# Nanobody variants against the pilus assembly protein PilM

This site on PilM, from an Acidobacteriota bacterium, posed a problem of mixed chemistry. A helix and the neighbouring strands presented leucine, isoleucine, valine and tyrosine side chains among lysine, glutamate and arginine, so a binder had to cover greasy surface while accommodating charges that prefer water. All structures and binding effects described here were computed, and however plausible, they remain unmeasured predictions.

Target sequence: MSEPASPPMGRLDAVDVGSKKLTVQTEFFSRPTWRIETKIYLGGALKKVYTEDLAATPEPELQRRVDSFHQEKMDEIVSGLRRLSQ

Starting nanobody: EVQLVESGGGLVQPGRSLTLSCAASGFSDDFEVMGWYRQAPGKQRELVAAIMFGITKYADSVKGRFTISRDNAKNSIYLQMNSLRPEDTALYYCARILFRRGKIRTVWGQGTQVTVSS

Here is the predicted structure of the unmutated complex.
Amino acid sequence: MSEPASPPMGRLDAVDVGSKKLTVQTEFFSRPTWRIETKIYLGGALKKVYTEDLAATPEPELQRRVDSFHQEKMDEIVSGLRRLSQ
Amino acid sequence: EVQLVESGGGLVQPGRSLTLSCAASGFSDDFEVMGWYRQAPGKQRELVAAIMFGITKYADSVKGRFTISRDNAKNSIYLQMNSLRPEDTALYYCARILFRRGKIRTVWGQGTQVTVSS
Repeated sequence: MSEPASPPMGRLDAVDVGSKKLTVQTEFFSRPTWRIETKIYLGGALKKVYTEDLAATPEPELQRRVDSFHQEKMDEIVSGLRRLSQ
Repeated sequence: EVQLVESGGGLVQPGRSLTLSCAASGFSDDFEVMGWYRQAPGKQRELVAAIMFGITKYADSVKGRFTISRDNAKNSIYLQMNSLRPEDTALYYCARILFRRGKIRTVWGQGTQVTVSS
């Protein structure tokens, strides 16, 4: 797909887990297709990559989808940590 | 469809060790937490150990004796149970907690029996 006129900005957040940080980095990519990648790091080591396909997403919605996907992963991680504490 | 298959249970004497295994069918792109729960007769199912990205949690009663681990390549988790006691006797269930678009679903295995007795 061609690159969008205004590529969405990524997000970066962290959650403290004891003495380590669990880092959540979300980026938009236009090639080979429009997609989001959210990378999860623990203590600087990559643990998982989540991907969402945006090929059918209208360009004006790209930033909103990047933000919501990132927030979904943040909410899920917080929920998972809460279950680990119980 | 995701299924979980536990193995490794059995009858053992107090003080001995067992390793439980749980293989998950298929890979999921969703966020997940995996763990072991147990249910003894007349008691509620309780968390034994859970794992998320290498972060582990243990029930107080098993800390220092049990170890959970994950092999991502085999989509499997393990529970190393050392210094087993009669009170560890229970049906042990593998669980996979899946998160998708704000919804949480738990997939359970059928369980593997662990009996610790003289």

Numbering is sequential along each chain and follows no antibody scheme. Residues belong to the binder unless identified as the target's.

At the start, F31 in CDR1 lay between target Y50 and the helix. CDR2 spanned strands and helix with M52, F53, I55 and K57, while I97, F99 and I104 in CDR3 met the helix around target E76, S79 and R83. Each mutant was made from, and compared with, the best design so far, called the working design.

1. The F31M mutant was predicted to bind less strongly than the starting design, which was kept. F31 had rested against target Y50, E76, I77 and G80. Methionine traded target G80 for K73, and F53 lost touch with target L22. A flexible chain may have filled this spot less well than the rigid ring, despite a new hydrogen bond from D29 to target Y50.

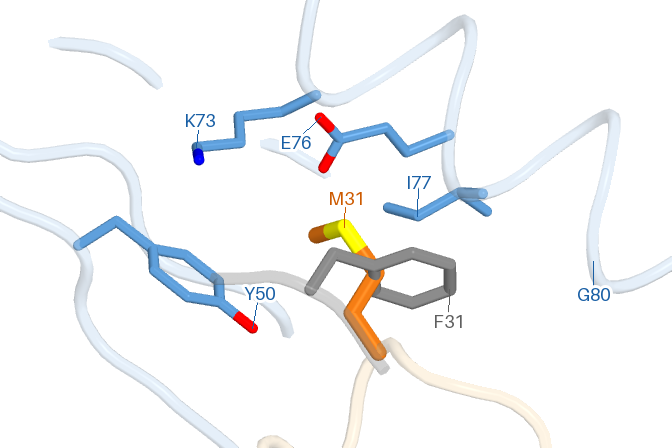
F31M, with the old side chain in gray, the new one in orange, and target Y50, K73, E76, I77 and G80 in blue. Dashes in these pictures mark polar contacts in a single prediction; the text follows the consensus of the predictions, so the two can differ.

2. With K57E, the modelled grip on the target was no tighter or looser than before, and K57 stayed. Lysine had touched target L84 and S85, whereas glutamate reached only the leucine. Tolerance of a charge reversal suggested that the positive charge contributed little here.

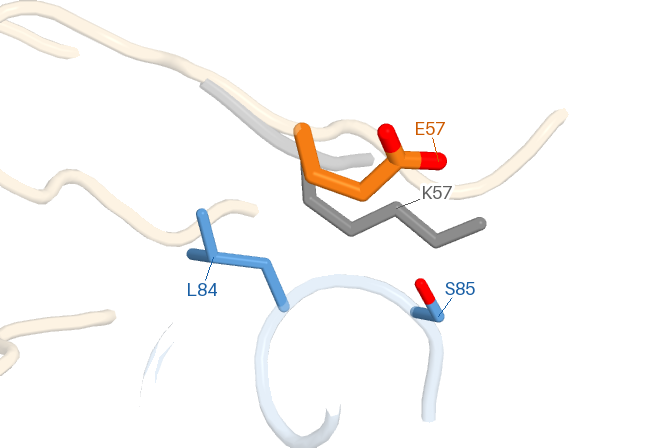
K57E beside target L84 and S85.

3. With I55L+I104S, the predicted interaction benefited, and this mutant became the working design. Leucine kept the contacts with target V17 and L42 and exchanged target L84 for L22. I104 had only leaned against target R83, but serine formed a hydrogen bond to it, and the backbone of R101 and G102 gained hydrogen bonds to target E76. A small hydroxyl plausibly suited this charged stretch of helix, although this mutant alone could not separate the two mutations.

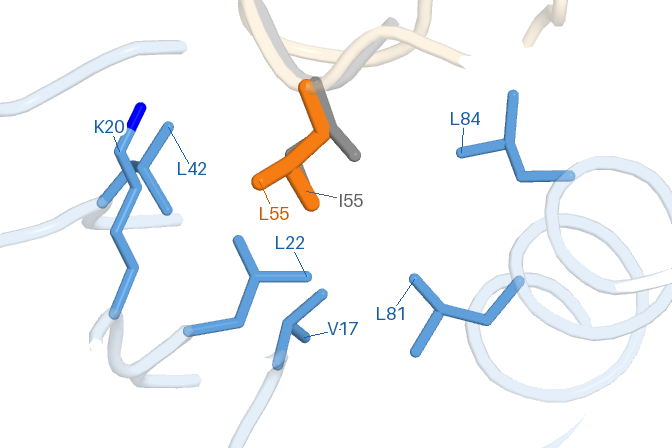
I55L among target V17, L22, L42 and L84.

4. Carrying L55I, the binder was expected to attach with equal firmness, and the working design kept L55. Both isomers contacted target V17, L22 and L42, so this hydrophobic patch seemed indifferent to where the chain branched. Because reverting position 55 cost nothing, I104S was the likely source of the previous gain.

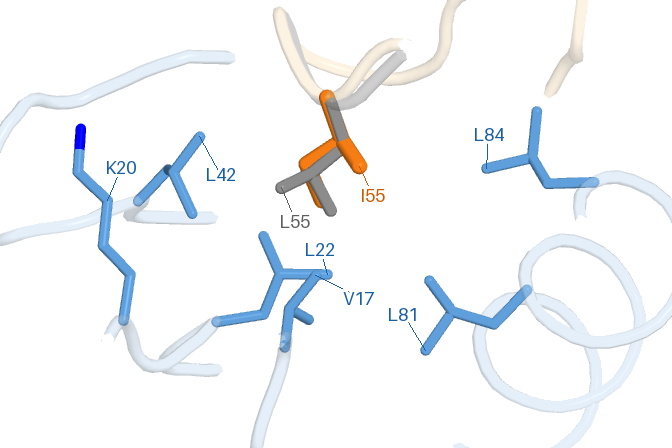
L55I among target V17, L22, L42 and L84.

5. The G54P mutant was computed to bind less strongly than the working design and was set aside. Glycine had only grazed target L42. Proline reached target L22, L42 and K47, but F53 lost target I40 and I77, and F31 lost target G80. Proline restricts backbone angles that glycine allows, so it may have reshaped the turn and unseated the adjacent ring.

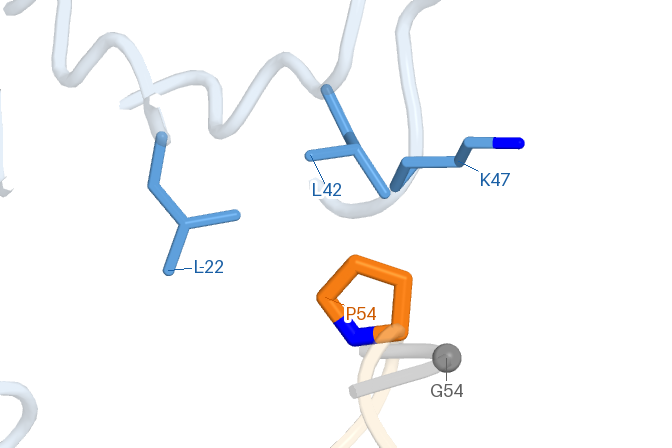
G54P beside target L22, L42 and K47.

6. For F53Y+L55Y, the predicted grip was about the same as before, and neither mutation was retained. Y53 preserved the phenylalanine's contacts with target I40, K47, K48, Y50 and I77, added target L22, and formed a hydrogen bond to target Y50. Y55 held target V17 but left target L22 and L42 for L84. The two mutations could each have been neutral, or a gain could have masked a loss.

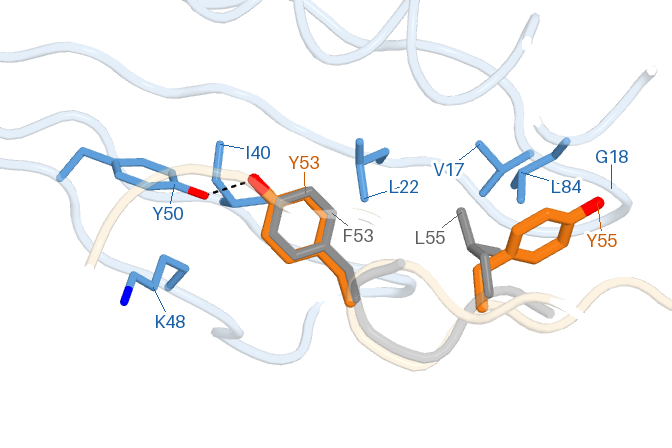
F53Y+L55Y with target V17, L22, I40, K48, Y50 and L84.

7. With F31L+L55N, the modelled interaction suffered badly, and the pair was dropped. L31 kept target E76 and I77 but no longer reached target Y50 or G80. N55 retained only target V17, and F53 lost target I77. A polar amide is a poor partner for a leucine-rich patch, but both positions shed contacts, and the cost could not be assigned to either alone.

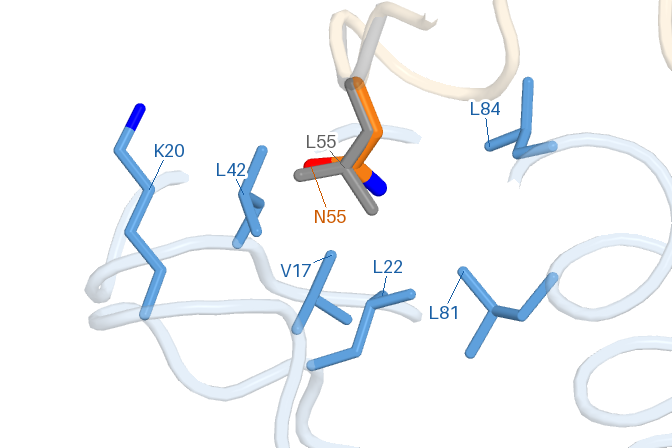
L55N among target V17, L22, L42 and L84.

8. Carrying F53M, the binder was predicted to attach less firmly, so F53 stayed. The ring had bridged target I40, K47, K48 and Y50 on the strands and target I77 on the helix. Methionine instead met target L22 and L42 in a shifted pose, where F31 lost target E76 and G80. Hydrophobicity alone was apparently insufficient without the broad, flat ring.

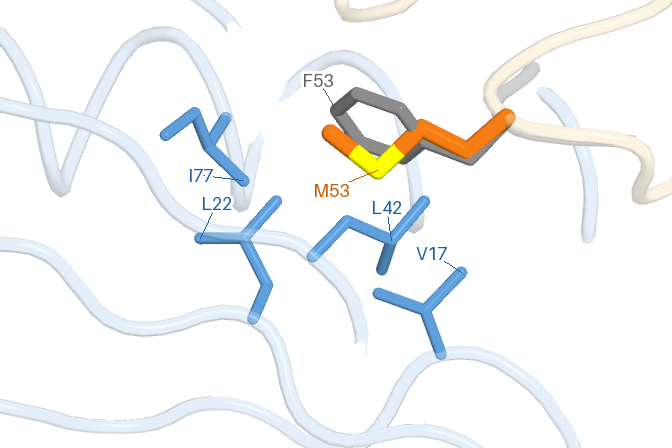
F53M, with the old binder laid onto the new pose, near target V17, L22, L42 and I77.

9. The F31P+L55I mutant was predicted to bind more strongly and became the working design. P31 contacted target Y50, K73, E76 and I77, giving up target G80, while I55 exchanged target L22 for L84. F99 gained target G80 and R83, although G102 lost its hydrogen bond to target E76. L55I alone had been neutral, which pointed to the proline. Since methionine had touched the same target residues and fared worse, the advantage perhaps came from a stiffer CDR1 backbone.

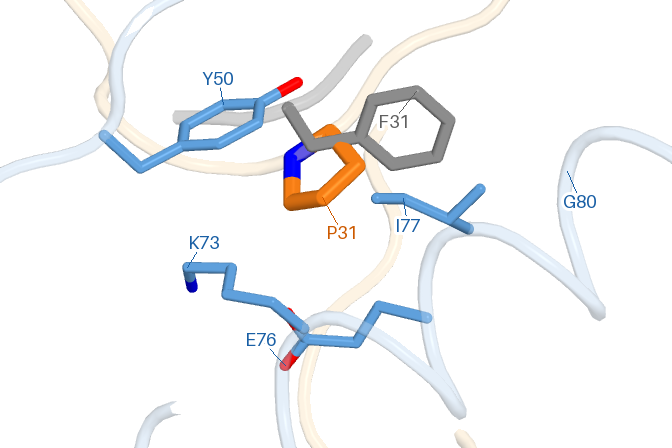
F31P beside target Y50, K73, E76, I77 and G80.

10. With M34D, the computed grip was tighter than before, and the mutation joined the working design. Neither methionine nor aspartate at this CDR1 position made a lasting contact with the target, so the contacts did not explain the gain. An indirect effect on loop shape or overall charge was possible.

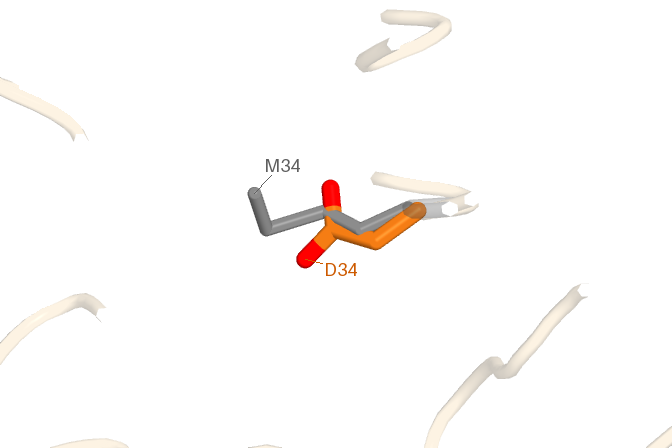
M34D, with no target residue close enough to be drawn.

11. With K57Y, the predicted interaction was essentially unaffected, and lysine was kept. In the working design, K57 now lay against target L84 and Q86 and formed a hydrogen bond to the latter's backbone. Tyrosine touched target L84 and S85 without that bond, while V33, L47 and A50 gained contacts nearby. Extra coverage of this end of the helix seemed to bring no net benefit.

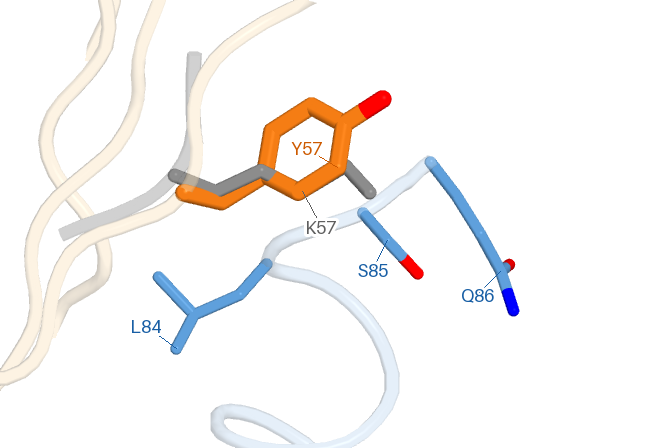
K57Y beside target L84, S85 and Q86.

12. Carrying I55L+I97D, the binder was expected to attach about as firmly, leaving the working design unchanged. Leucine kept target V17 and L42 but lost target L84. At position 97, a nonpolar contact with target R83 became a salt bridge. Charges must shed water to pair, and that cost may have offset the attraction.

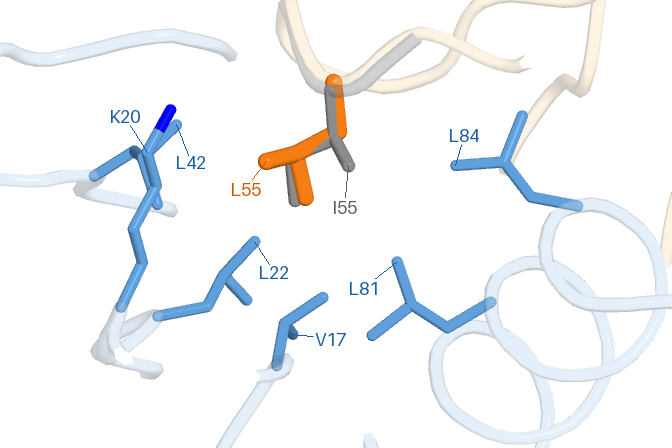
I55L with target V17, L22, L42 and L84.

13. The K57G+R101S mutant was modelled as binding about as strongly as the working design and was not adopted. Glycine gave up target Q86 and only brushed target L84, which A50 and M52 now contacted. S101 kept the hydrogen bond to target E76, made through the binder's backbone. Neither long basic side chain appeared essential.

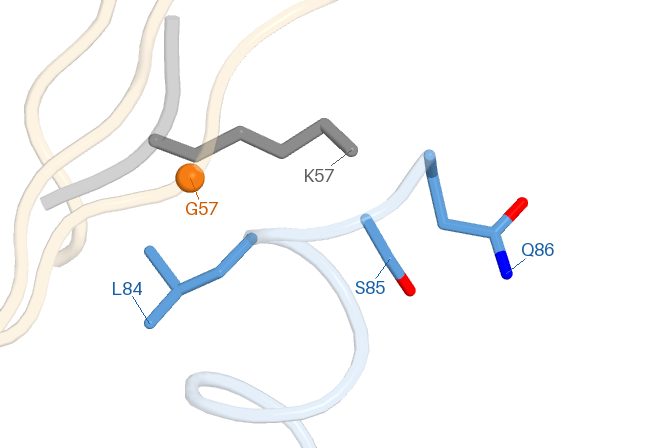
K57G beside target L84, S85 and Q86.

14. For A50E, the predicted grip was neither tighter nor looser, and A50 stayed. Alanine had scarcely reached target L84, whereas glutamate formed a salt bridge with target R83. That arginine, however, lost its hydrogen bond to S104 and its contact with F99. The new pairing seemed merely to replace existing interactions.

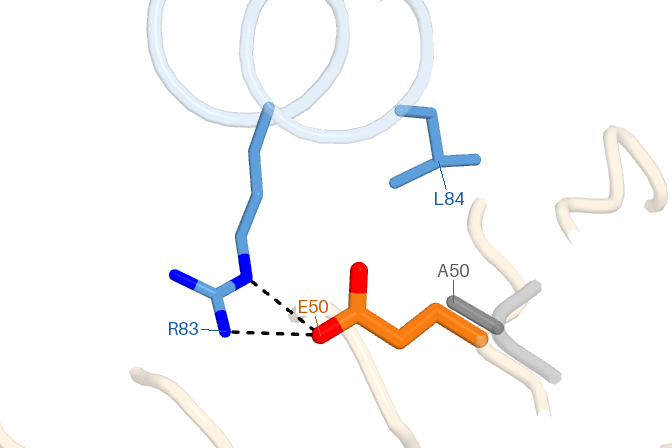
A50E beside target R83 and L84.

15. With F53R, the predicted interaction suffered severely, and the mutation was discarded. Phenylalanine had been surrounded by target L22, I40, K47, K48, Y50 and I77. The mutant could not be placed reliably on the target, so its contacts were unknown. A positive charge was presumably unwelcome in a hydrophobic pocket bordered by lysines.

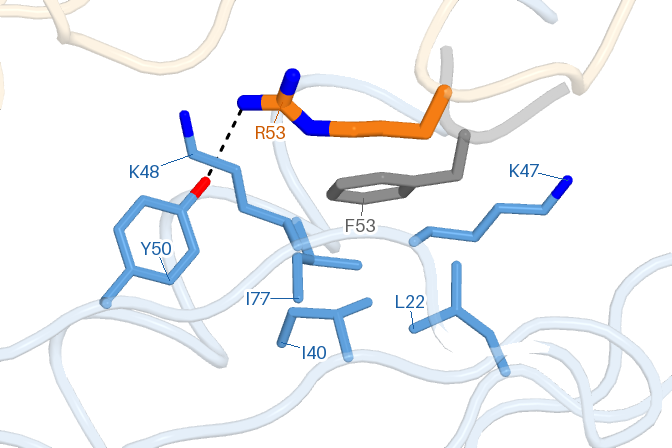
F53R with target L22, I40, K47, K48, Y50 and I77.

16. Carrying I51M+K57S, the binder was predicted to attach far less firmly, and both mutations were dropped. Position 51 only skimmed target L84 before and after. Serine lost target Q86 and bonded to the backbone of target L84 instead. Farther away, D29 and P31 lost target Y50, and D29 also lost its hydrogen bond to target T51. The earlier tolerance at position 57 cast suspicion on I51M, perhaps acting through loop support, but it was never tested alone.

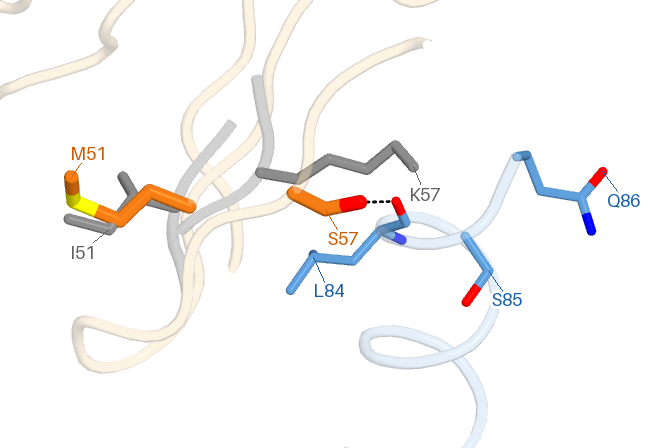
I51M+K57S near target L84, S85 and Q86.

17. The P31Y mutant was computed to bind far less strongly than the working design, which kept P31. Proline's contacts with target Y50, K73, E76 and I77 gave way to just a backbone hydrogen bond to target Y50. D29 lost its hold on the strand, and E32 came close to the like charge of target E76. Bulk alone was an incomplete explanation, since phenylalanine had fitted here earlier. The added hydroxyl and the loss of proline's constraint may together have rearranged the loop.

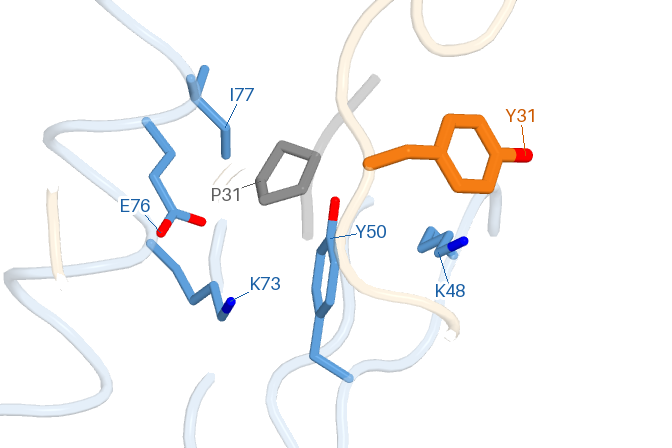
P31Y with target K48, Y50, K73, E76 and I77.

The best design overall was mutant 10, which was predicted to bind far better than the start and had a confidently modelled interface. It carried F31P+M34D+I104S, with position 55 back at isoleucine.

Final sequence: EVQLVESGGGLVQPGRSLTLSCAASGFSDDPEVDGWYRQAPGKQRELVAAIMFGITKYADSVKGRFTISRDNAKNSIYLQMNSLRPEDTALYYCARILFRRGKSRTVWGQGTQVTVSS

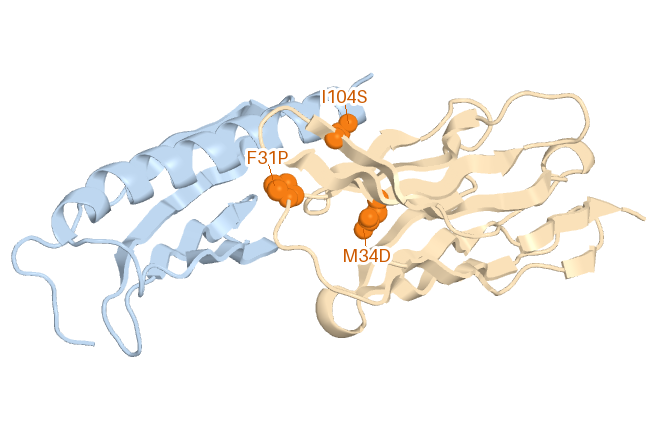
The final complex, with the target in pale blue, the binder in pale orange, and the side chains that differ from the start as orange spheres.

The predictions favored a hydrophobic centre with polar contacts around it. Position 53 called for an aromatic ring between the target's strands and helix: phenylalanine, or possibly tyrosine. Isoleucine or leucine suited position 55 against target V17 and L42, and proline did best at position 31 against target Y50 and the helix. Along that helix, M52 and F99 supplied nonpolar contacts, though neither was varied, and serine was preferred to isoleucine at position 104, where it bonded to target R83. Aspartate at position 34 was favored without any steady contact. Position 57 was largely permissive, and added salt bridges to target R83 brought no net gain. The predictions argued against methionine or arginine at 53, proline in place of G54, methionine or tyrosine at 31, and the pairs F31L+L55N and I51M+K57S.